The target was a transcription factor zinc-finger domain-containing protein from Pseudomonadota, with the sequence: MGARVVCNCAPRAELVRVELAPGLPAQQCEACGGVLLGMADHRHWREAAAVSALPGEAAPALSDSPSARACPACTRLMQRYRAGMTPDFRVDHCPACQLVWLDKGEWQALAQAGLATRLGEIVSAAWQRRVQSDELRARREAGLRSKHGDACIDEIKRVREWLDGQAQRDELIALLRAGW

The starting design was a 75-residue minibinder: MSEEERYEAGLKMIEKLLAYAEKAKASGLGTGYDYDIEDIVESAKDWLEKYKKTGDSSYVELAEQLYEWLVARSQ

A model of the two together, with the target as the first chain:
């Protein structure tokens, strides 16, 4: 009954009904393999299911899509949200329609990482701030590893962990700096 | 407006987005979590090619929306 829903790919393709998991309806573009998922359907599935029966195949290799995307239902520009994975990718969300677009293989990647039930969290400001904070920390560590070597940084991290457990942490740090 | 005039206006809109994005990239405009400036440039190039090939006005509509988004972020 409703308006036809089409993918942005060229040529534009109608989406067909699929199930991403038992009890989780979605629509898929047969040309590009992308998937359109309603957030209400996802929420219902998450609350109703023991979600142990996720798709069985290993996720294919992913690449983050650089292209902005229109909502297949309403044509408004979708907002992009980082999953925060390795390798990372972005999911597209239409707040007006409460729909999410996942490129080919991205649902399976979320499932493999144990994130399939957390899609609602991923499309939140709090999640995005955490991803950015984690990325900044990772970049800082990578710079330190590049400068000092992996073995050195591994040892520093071990020493830091040990110091955190010591009642006389500040005194021990002073000994490290100055010696005796 | 004639079909030819509409087509050329659509080309100009997508080219407008591309030019603005490339200028913003050259001036070091930062990125947020939703779009990198490189992604916007790549999207505009992709849409320009597809629009030339198909004439599908959806690429013009996307370019208009992304342009508005980018301008708002540049303020």
């Amino acid at each position: 009954m409703g308006a036809r829903v089409v993918c942005n790919c060229a040529p534009r393709a109608e989406l067909v009904r699929v199930e991403l998991a038992p009890g989780l309806p979605a629509q898929q573009c047969e040309a590009c393999g992308g998937v359109l998922l309603g957030m209400a359907d996802h929420r219902h599935w998450r609350e109703a299911a023991a979600v142990s029966a996720l798709p069985g195949e290993a996720a294919p290799a992913l690449s983050d899509s650089p292209s902005a995307r229109a909502c297949p239902a309403c044509t408004r520009l979708m907002q992009r949200y980082r999953a925060g994975m390795t390798p990372d990718f972005r999911v597209d969300h239409c707040p007006a329609c409460q729909l999410v677009w996942l490129d080919k293989g991205e649902w399976q990647a979320l499932a493999q990482a144990g994130l399939a039930t957390r899609l609602g969290e991923i499309v939140s400001a709090a999640w995005q701030r955490r991803v950015q904070s984690d990325e900044l920390r990772a970049r800082r560590e990578a710079g330190l590893r590049s400068k000092h070597g992996d073995a050195c940084i591994d040892e520093i991290k071990r020493v830091r962990e040990w110091l955190d457990g010591q009642a006389q942490r500040d005194e021990l740090i002073a000994l490290l700096r100055a010696g005796w | 407006m004639s079909e030819e005039e509409r087509y050329e206006a659509g080309l100009k809109m997508i080219e407008k987005l591309l030019a603005y994005a490339e200028k913003a990239k050259a001036s070091g405009l930062g990125t947020g979590y939703d779009y990198d400036i490189e992604d916007i440039v790549e999207s505009a190039k992709d849409w320009l090619e597809k629009y030339k090939k198909t004439g599908d006005s959806s690429y013009v509509e996307l370019a208009e929306q992304l342009y508005e988004w980018l301008v708002a972020r540049s303020q």

The site consisted mainly of target loops (N8, R12, P66 to A70 and T75 to M78) beside arginine-rich strands (Q79 to R82 and R90), with A125 and Q128 contributed by helix. All structures and binding effects were computed rather than measured. Each mutant was made from, and compared with, the best design so far, termed the template.

The first mutant, Y33Q+L62R, changed a loop tyrosine lying against target Q128 and a helix 3 leucine against target A70. Interaction was predicted to be disfavoured, and the template was retained. No reliable complex was obtained, so the loss of nonpolar packing was only a possible cause.

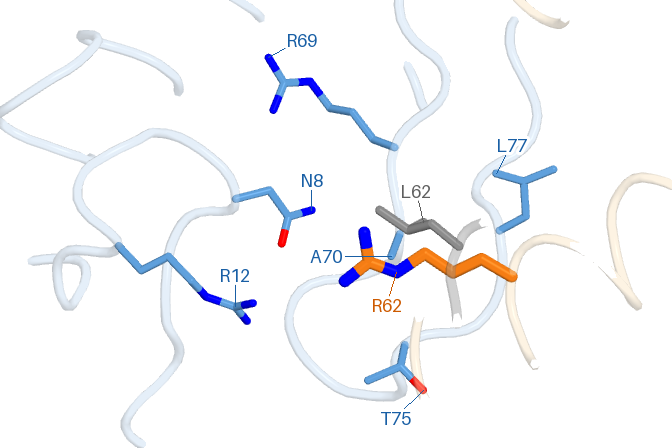
L62R near target A70 and L77, with the old side chain in gray, the new one in orange and target residues in blue. Each close-up shows one of several predicted models, with close polar atoms joined by dashes; a bond that most other predictions lack is treated as absent in the text.

D36E+S58L altered a loop aspartate salt-bridged to target R90 and a helix 3 serine hydrogen-bonded to target R12. Predicted binding rose, and this mutant became the template. E36 only grazed R90, whereas L58 packed against target N8 and R12, and binder Y59 gained a hydrogen bond to the N8 backbone. Added packing may have helped, although neither change was tested alone.

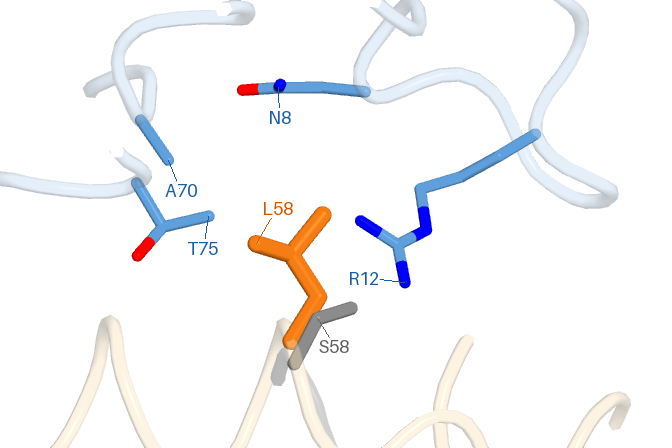
S58L beside target N8, R12 and A70.

D34P replaced a loop aspartate that scarcely reached target R80. Modelled binding went up sharply, and the change was carried forward. P34 rested on target Q79 and formed a backbone-to-backbone hydrogen bond with R80. Binder Y33 gained target A125, and binder Y35 shifted its packing from target A68 and R80 to M78 and Q79. Proline probably held the loop in a shape suited to pairing with the target strand.

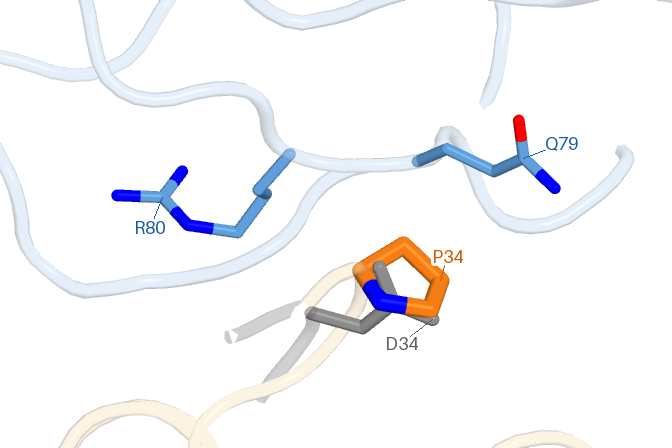
D34P with target Q79 and R80.

A26E changed a helix 1 alanine with no lasting target contact. Interaction was predicted to be essentially unaffected, and the template stood. The glutamate likewise found no partner, presumably explaining the result.

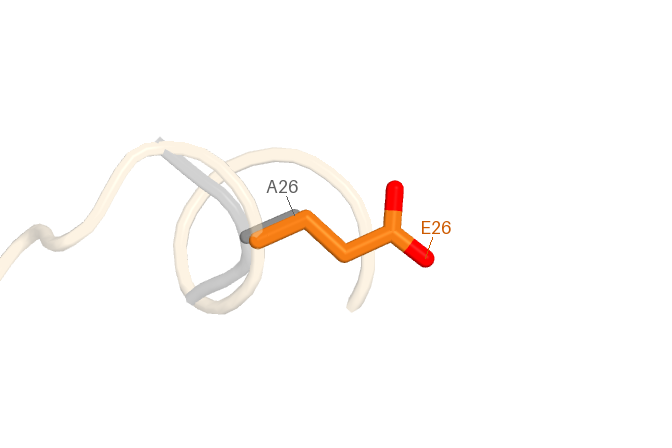
A26E, with no target residue near enough to draw.

R6Q+Y20L+S57P changed two helix 1 residues and one in helix 3, none in steady contact with the target. Computed binding stayed about level, and the changes were not kept. The new residues also remained off the interface, and a salt bridge gained between binder E36 and target R82 brought no evident benefit.

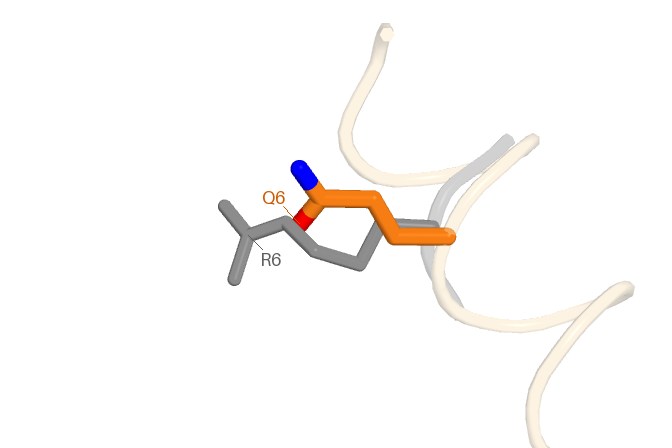
R6Q, with no target residue within drawing range.

E36S+L48R+L66R replaced the loop glutamate, now salt-bridged to target R90, a helix 2 leucine outside the interface, and a helix 3 leucine touching target L77. Expected binding went down steeply, leaving the template unchanged. The binder could not be placed reliably. Arginines at nonpolar positions may have disturbed its fold or its interface.

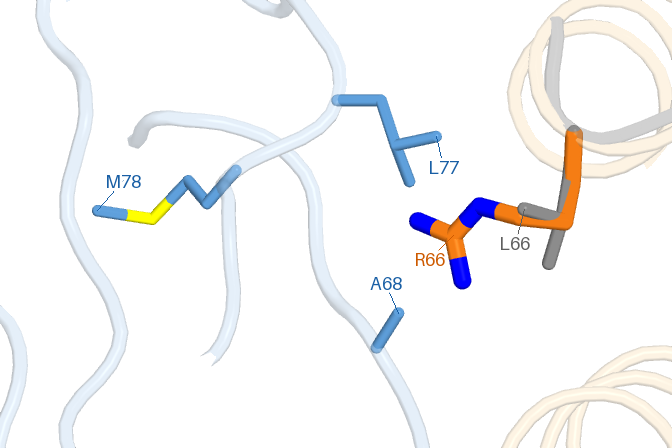
L66R overlaid on the template's pose, near target A68, L77 and M78.

Y35F+E42K changed the loop tyrosine, which lay along target L77 to Q79 and hydrogen-bonded to the M78 backbone, and a helix 2 glutamate grazing target P66. Interaction was predicted to be little affected, and neither change was adopted. F35 kept the packing without the hydrogen bond, and K42 remained peripheral, suggesting that the ring mattered more than its hydroxyl.

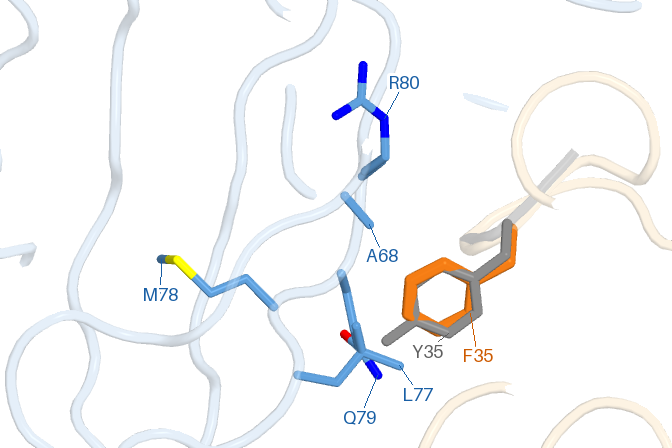
Y35F alongside target L77, M78 and Q79.

S43Y enlarged a helix 2 serine that touched target S67 and hydrogen-bonded to the A68 backbone. Predicted binding held roughly level, so the template remained. Y43 packed against both residues and hydrogen-bonded to target R80, but the salt bridges from binder E36 to target R90 and binder D39 to R80 disappeared. Gains and losses may have cancelled.

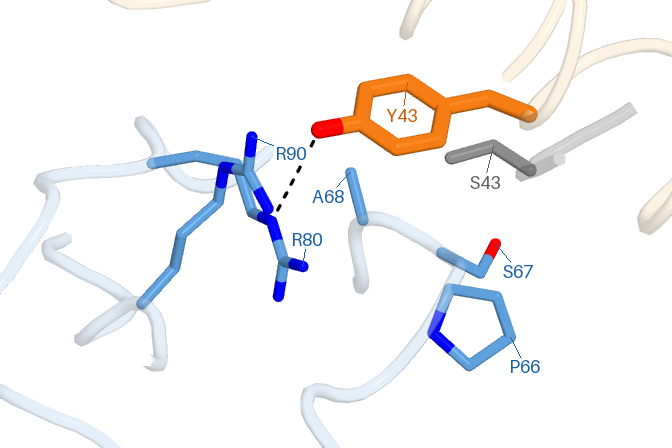
S43Y among target S67, A68, R80 and R90.

Y35L+S43Y+L66M combined that serine change with replacement of the ring along target L77 to Q79 and the leucine against L77. Modelled binding went down greatly, and the mutant was set aside. M66 still met L77 and Y43 packed broadly, but L35 had no stable contact and binder P34 lost its hold on the target strand. Since S43Y alone was tolerated, loss of the ring was a plausible, though unisolated, cause.

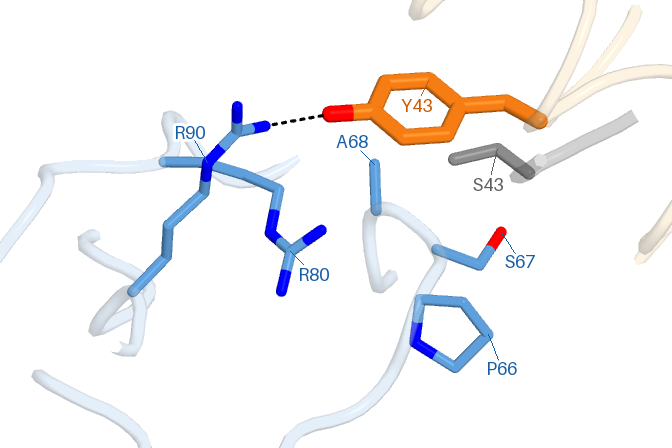
S43Y in the triple mutant, with target P66 to A68, R80 and R90.

Y35R+S43L again replaced the tyrosine on target L77 to Q79 and the serine bonded to target A68. Interaction was predicted to be strongly disfavoured, and the template was kept. No dependable pose emerged, although an added arginine would probably suit these arginine-rich strands poorly.

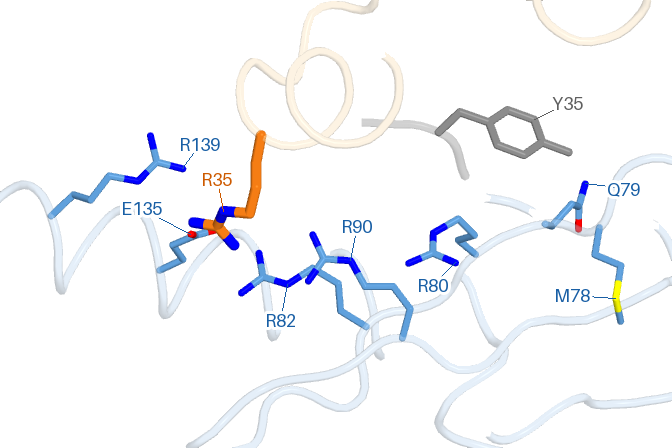
Y35R overlaid on the template's pose, near target M78 to R80, R82 and R90.

E36K+L58Y reversed the charge paired with target R90 and enlarged the leucine now lying on target R12 and A70. Computed binding dropped, and neither change was retained. Y58 added hydrogen bonds to target N8 and the A70 backbone, but K36 sat close to R90, and binder D39 lost its bridge to target R80. Charge repulsion may have outweighed the new contacts.

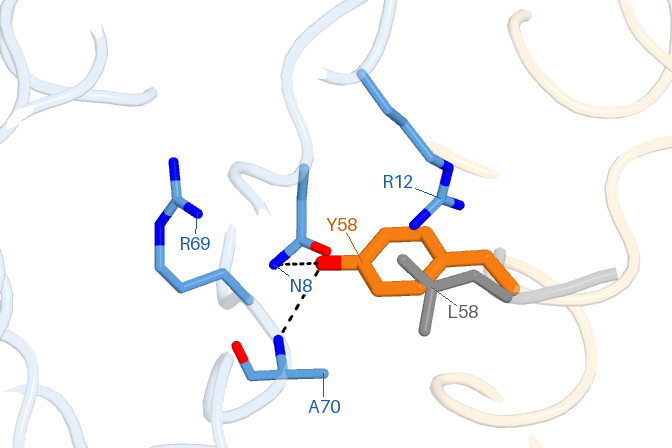
L58Y with target N8, R12, R69 and A70.

E42Q+T54K+L58I changed two helix 2 residues that brushed target P66 and A10, respectively, and the leucine on target R12 and A70. Expected binding stayed about the same, and the template stood. Q42 settled against P66, K54 made no steady contact, and I58 kept only A70. Another aliphatic side chain thus seemed acceptable at position 58.

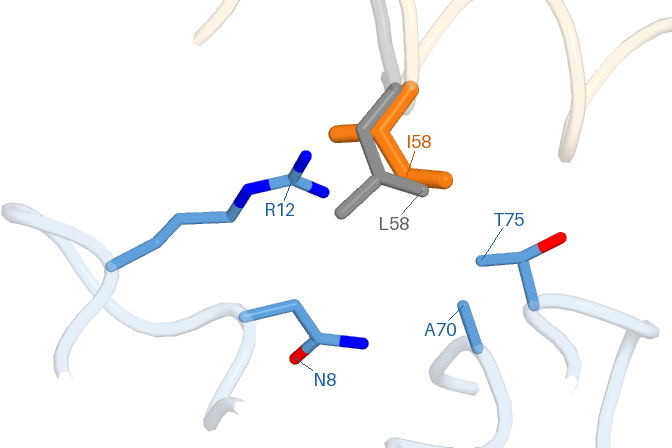
L58I near target N8, R12 and A70.

D46A+L58N+Q65I replaced that same leucine, a helix 2 aspartate hydrogen-bonded to target S67, and a helix 3 glutamine bonded to the target L77 backbone. Interaction was predicted to be heavily disfavoured, and the mutant was discarded. Each new residue only skimmed the former partners, suggesting a combined loss of packing and hydrogen bonding.

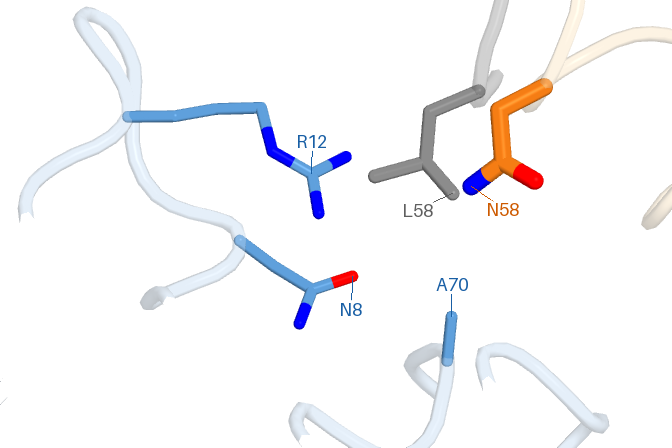
L58N beside target N8, R12 and A70.

L62Y changed the helix 3 leucine that rested on target A70 and L77. Predicted binding dropped sharply, so leucine was retained. Y62 kept both contacts, reached target R69 and hydrogen-bonded to target N8, while binder Y59 lost its bond to N8. These contacts did not explain so large a fall; the ring may have been too bulky.

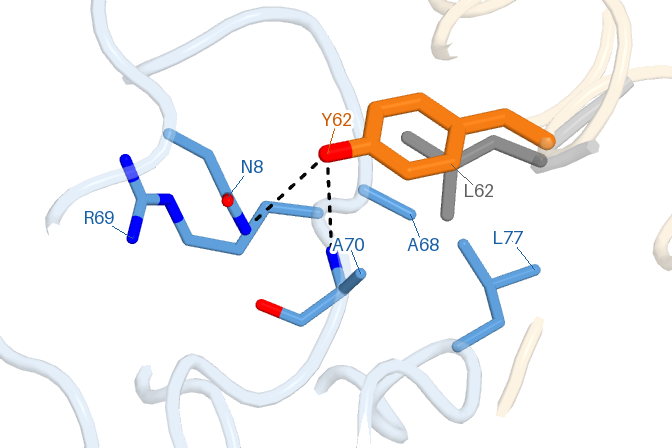
L62Y among target N8, R69, A70 and L77.

P34A+Y35W altered the loop proline paired with target R80 and the tyrosine along target L77 to Q79. Modelled binding went far down, and the template was unchanged. W35 packed extensively, but A34 lost the backbone pairing, and binder W47 lost its bond to target A68 and its packing against L77. A looser loop, an oversized ring or both may have been responsible.

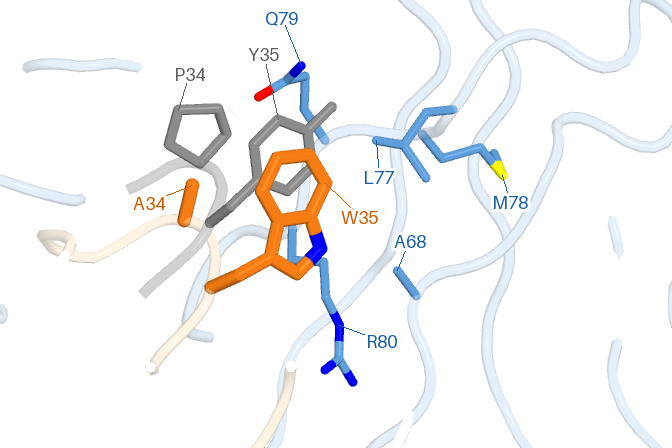
P34A+Y35W with target A68 and L77 to R80.

Y35N+S43N+Q65M changed residues hydrogen-bonded to the target backbone at M78, A68 and L77, respectively. Interaction was predicted to be greatly disfavoured, and none was kept. N35 bonded to target Q79 and R80, but binder P34 lost its R80 pairing; N43 made only glancing contacts, and M65 lay against target R76 and L77. The new contacts apparently could not replace the ring and the original bonds.

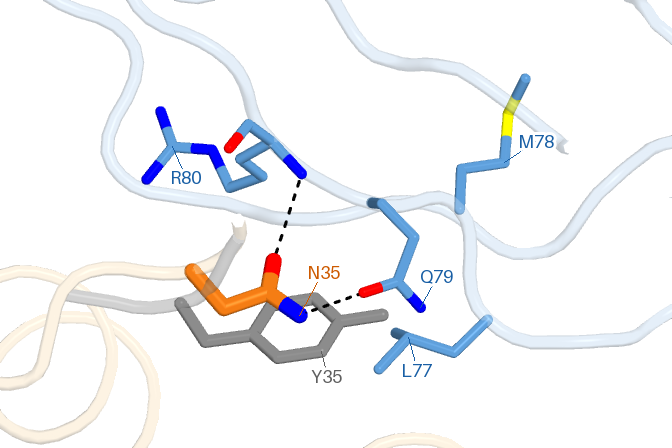
Y35N alongside target L77 to R80.

D46N+D56H+L66P replaced the aspartate bonded to target S67, a loop aspartate salt-bridged to target R12, and the leucine on target L77. Computed binding dropped steeply, and the template stayed. The complex could not be modelled with confidence; proline may have disrupted helix 3, compounding removal of the charge at position 56.

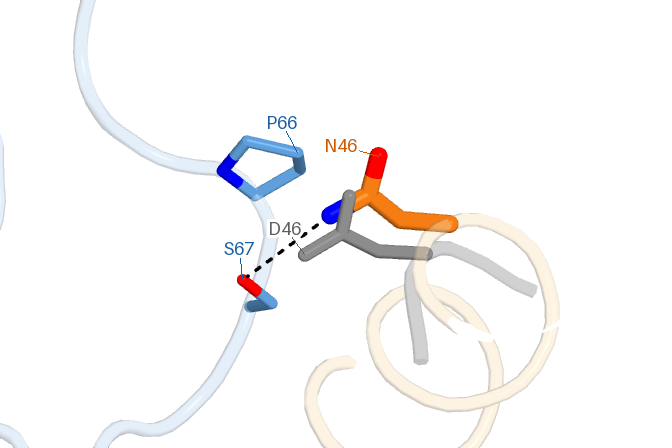
D46N near target P66 and S67.

G30E+D39A+D46N changed a loop glycine without steady contacts, a helix 2 aspartate bridging target R80 and R90, and the aspartate bonded to target S67. Expected binding went up, and this mutant became the template. E30 stayed off the interface, A39 packed against R80, and N46 preserved the S67 bond. The salt bridges from position 39 thus appeared dispensable, but the contacts did not identify the source of the gain.

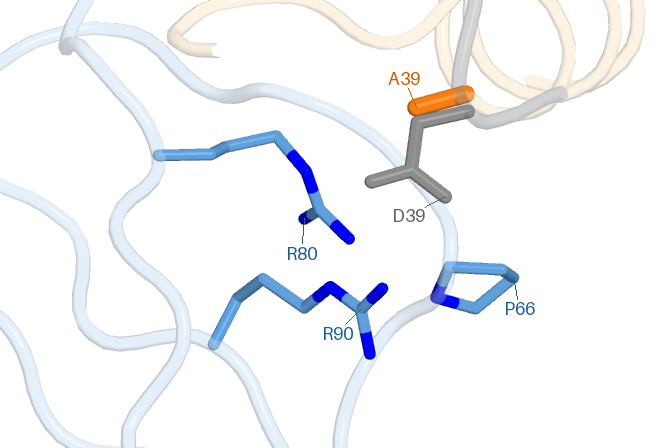
D39A with target P66, R80 and R90.

The best design overall therefore carried G30E+D34P+D36E+D39A+D46N+S58L. It had a confidently modelled interface and was predicted to bind far better than the starting design. Its sequence was: MSEEERYEAGLKMIEKLLAYAEKAKASGLETGYPYEIEAIVESAKNWLEKYKKTGDSLYVELAEQLYEWLVARSQ

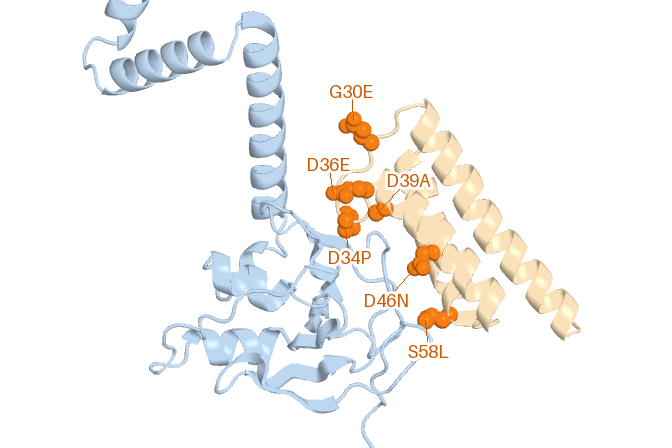
The final complex, with the target in pale blue, the binder in pale orange and side chains differing from the start as orange spheres.

Taken together, the predictions favoured a binder loop paired with the target backbone at R80, with proline at position 34, the clearest single gain, and tyrosine or phenylalanine at 35 along target L77 to Q79. They also favoured aliphatic side chains on helix 3: leucine or isoleucine at 58 by target A70, and leucines at 62 and 66 against target L77. In the best design, binder S43, N46, W47 and Q65 hydrogen-bonded to the target loops, Y33 met target A125 and Q128, and acidic E36 and D56 paired with target R90 and R12, although alanine sufficed at 39. The predictions argued directly against tyrosine at 62. Less certainly, because the changes came in combination, they argued against non-aromatic residues or tryptophan at 35, positive charge near the target's arginine-rich strands, nonpolar replacements for Q65, and arginine or proline in place of the helix 3 leucines.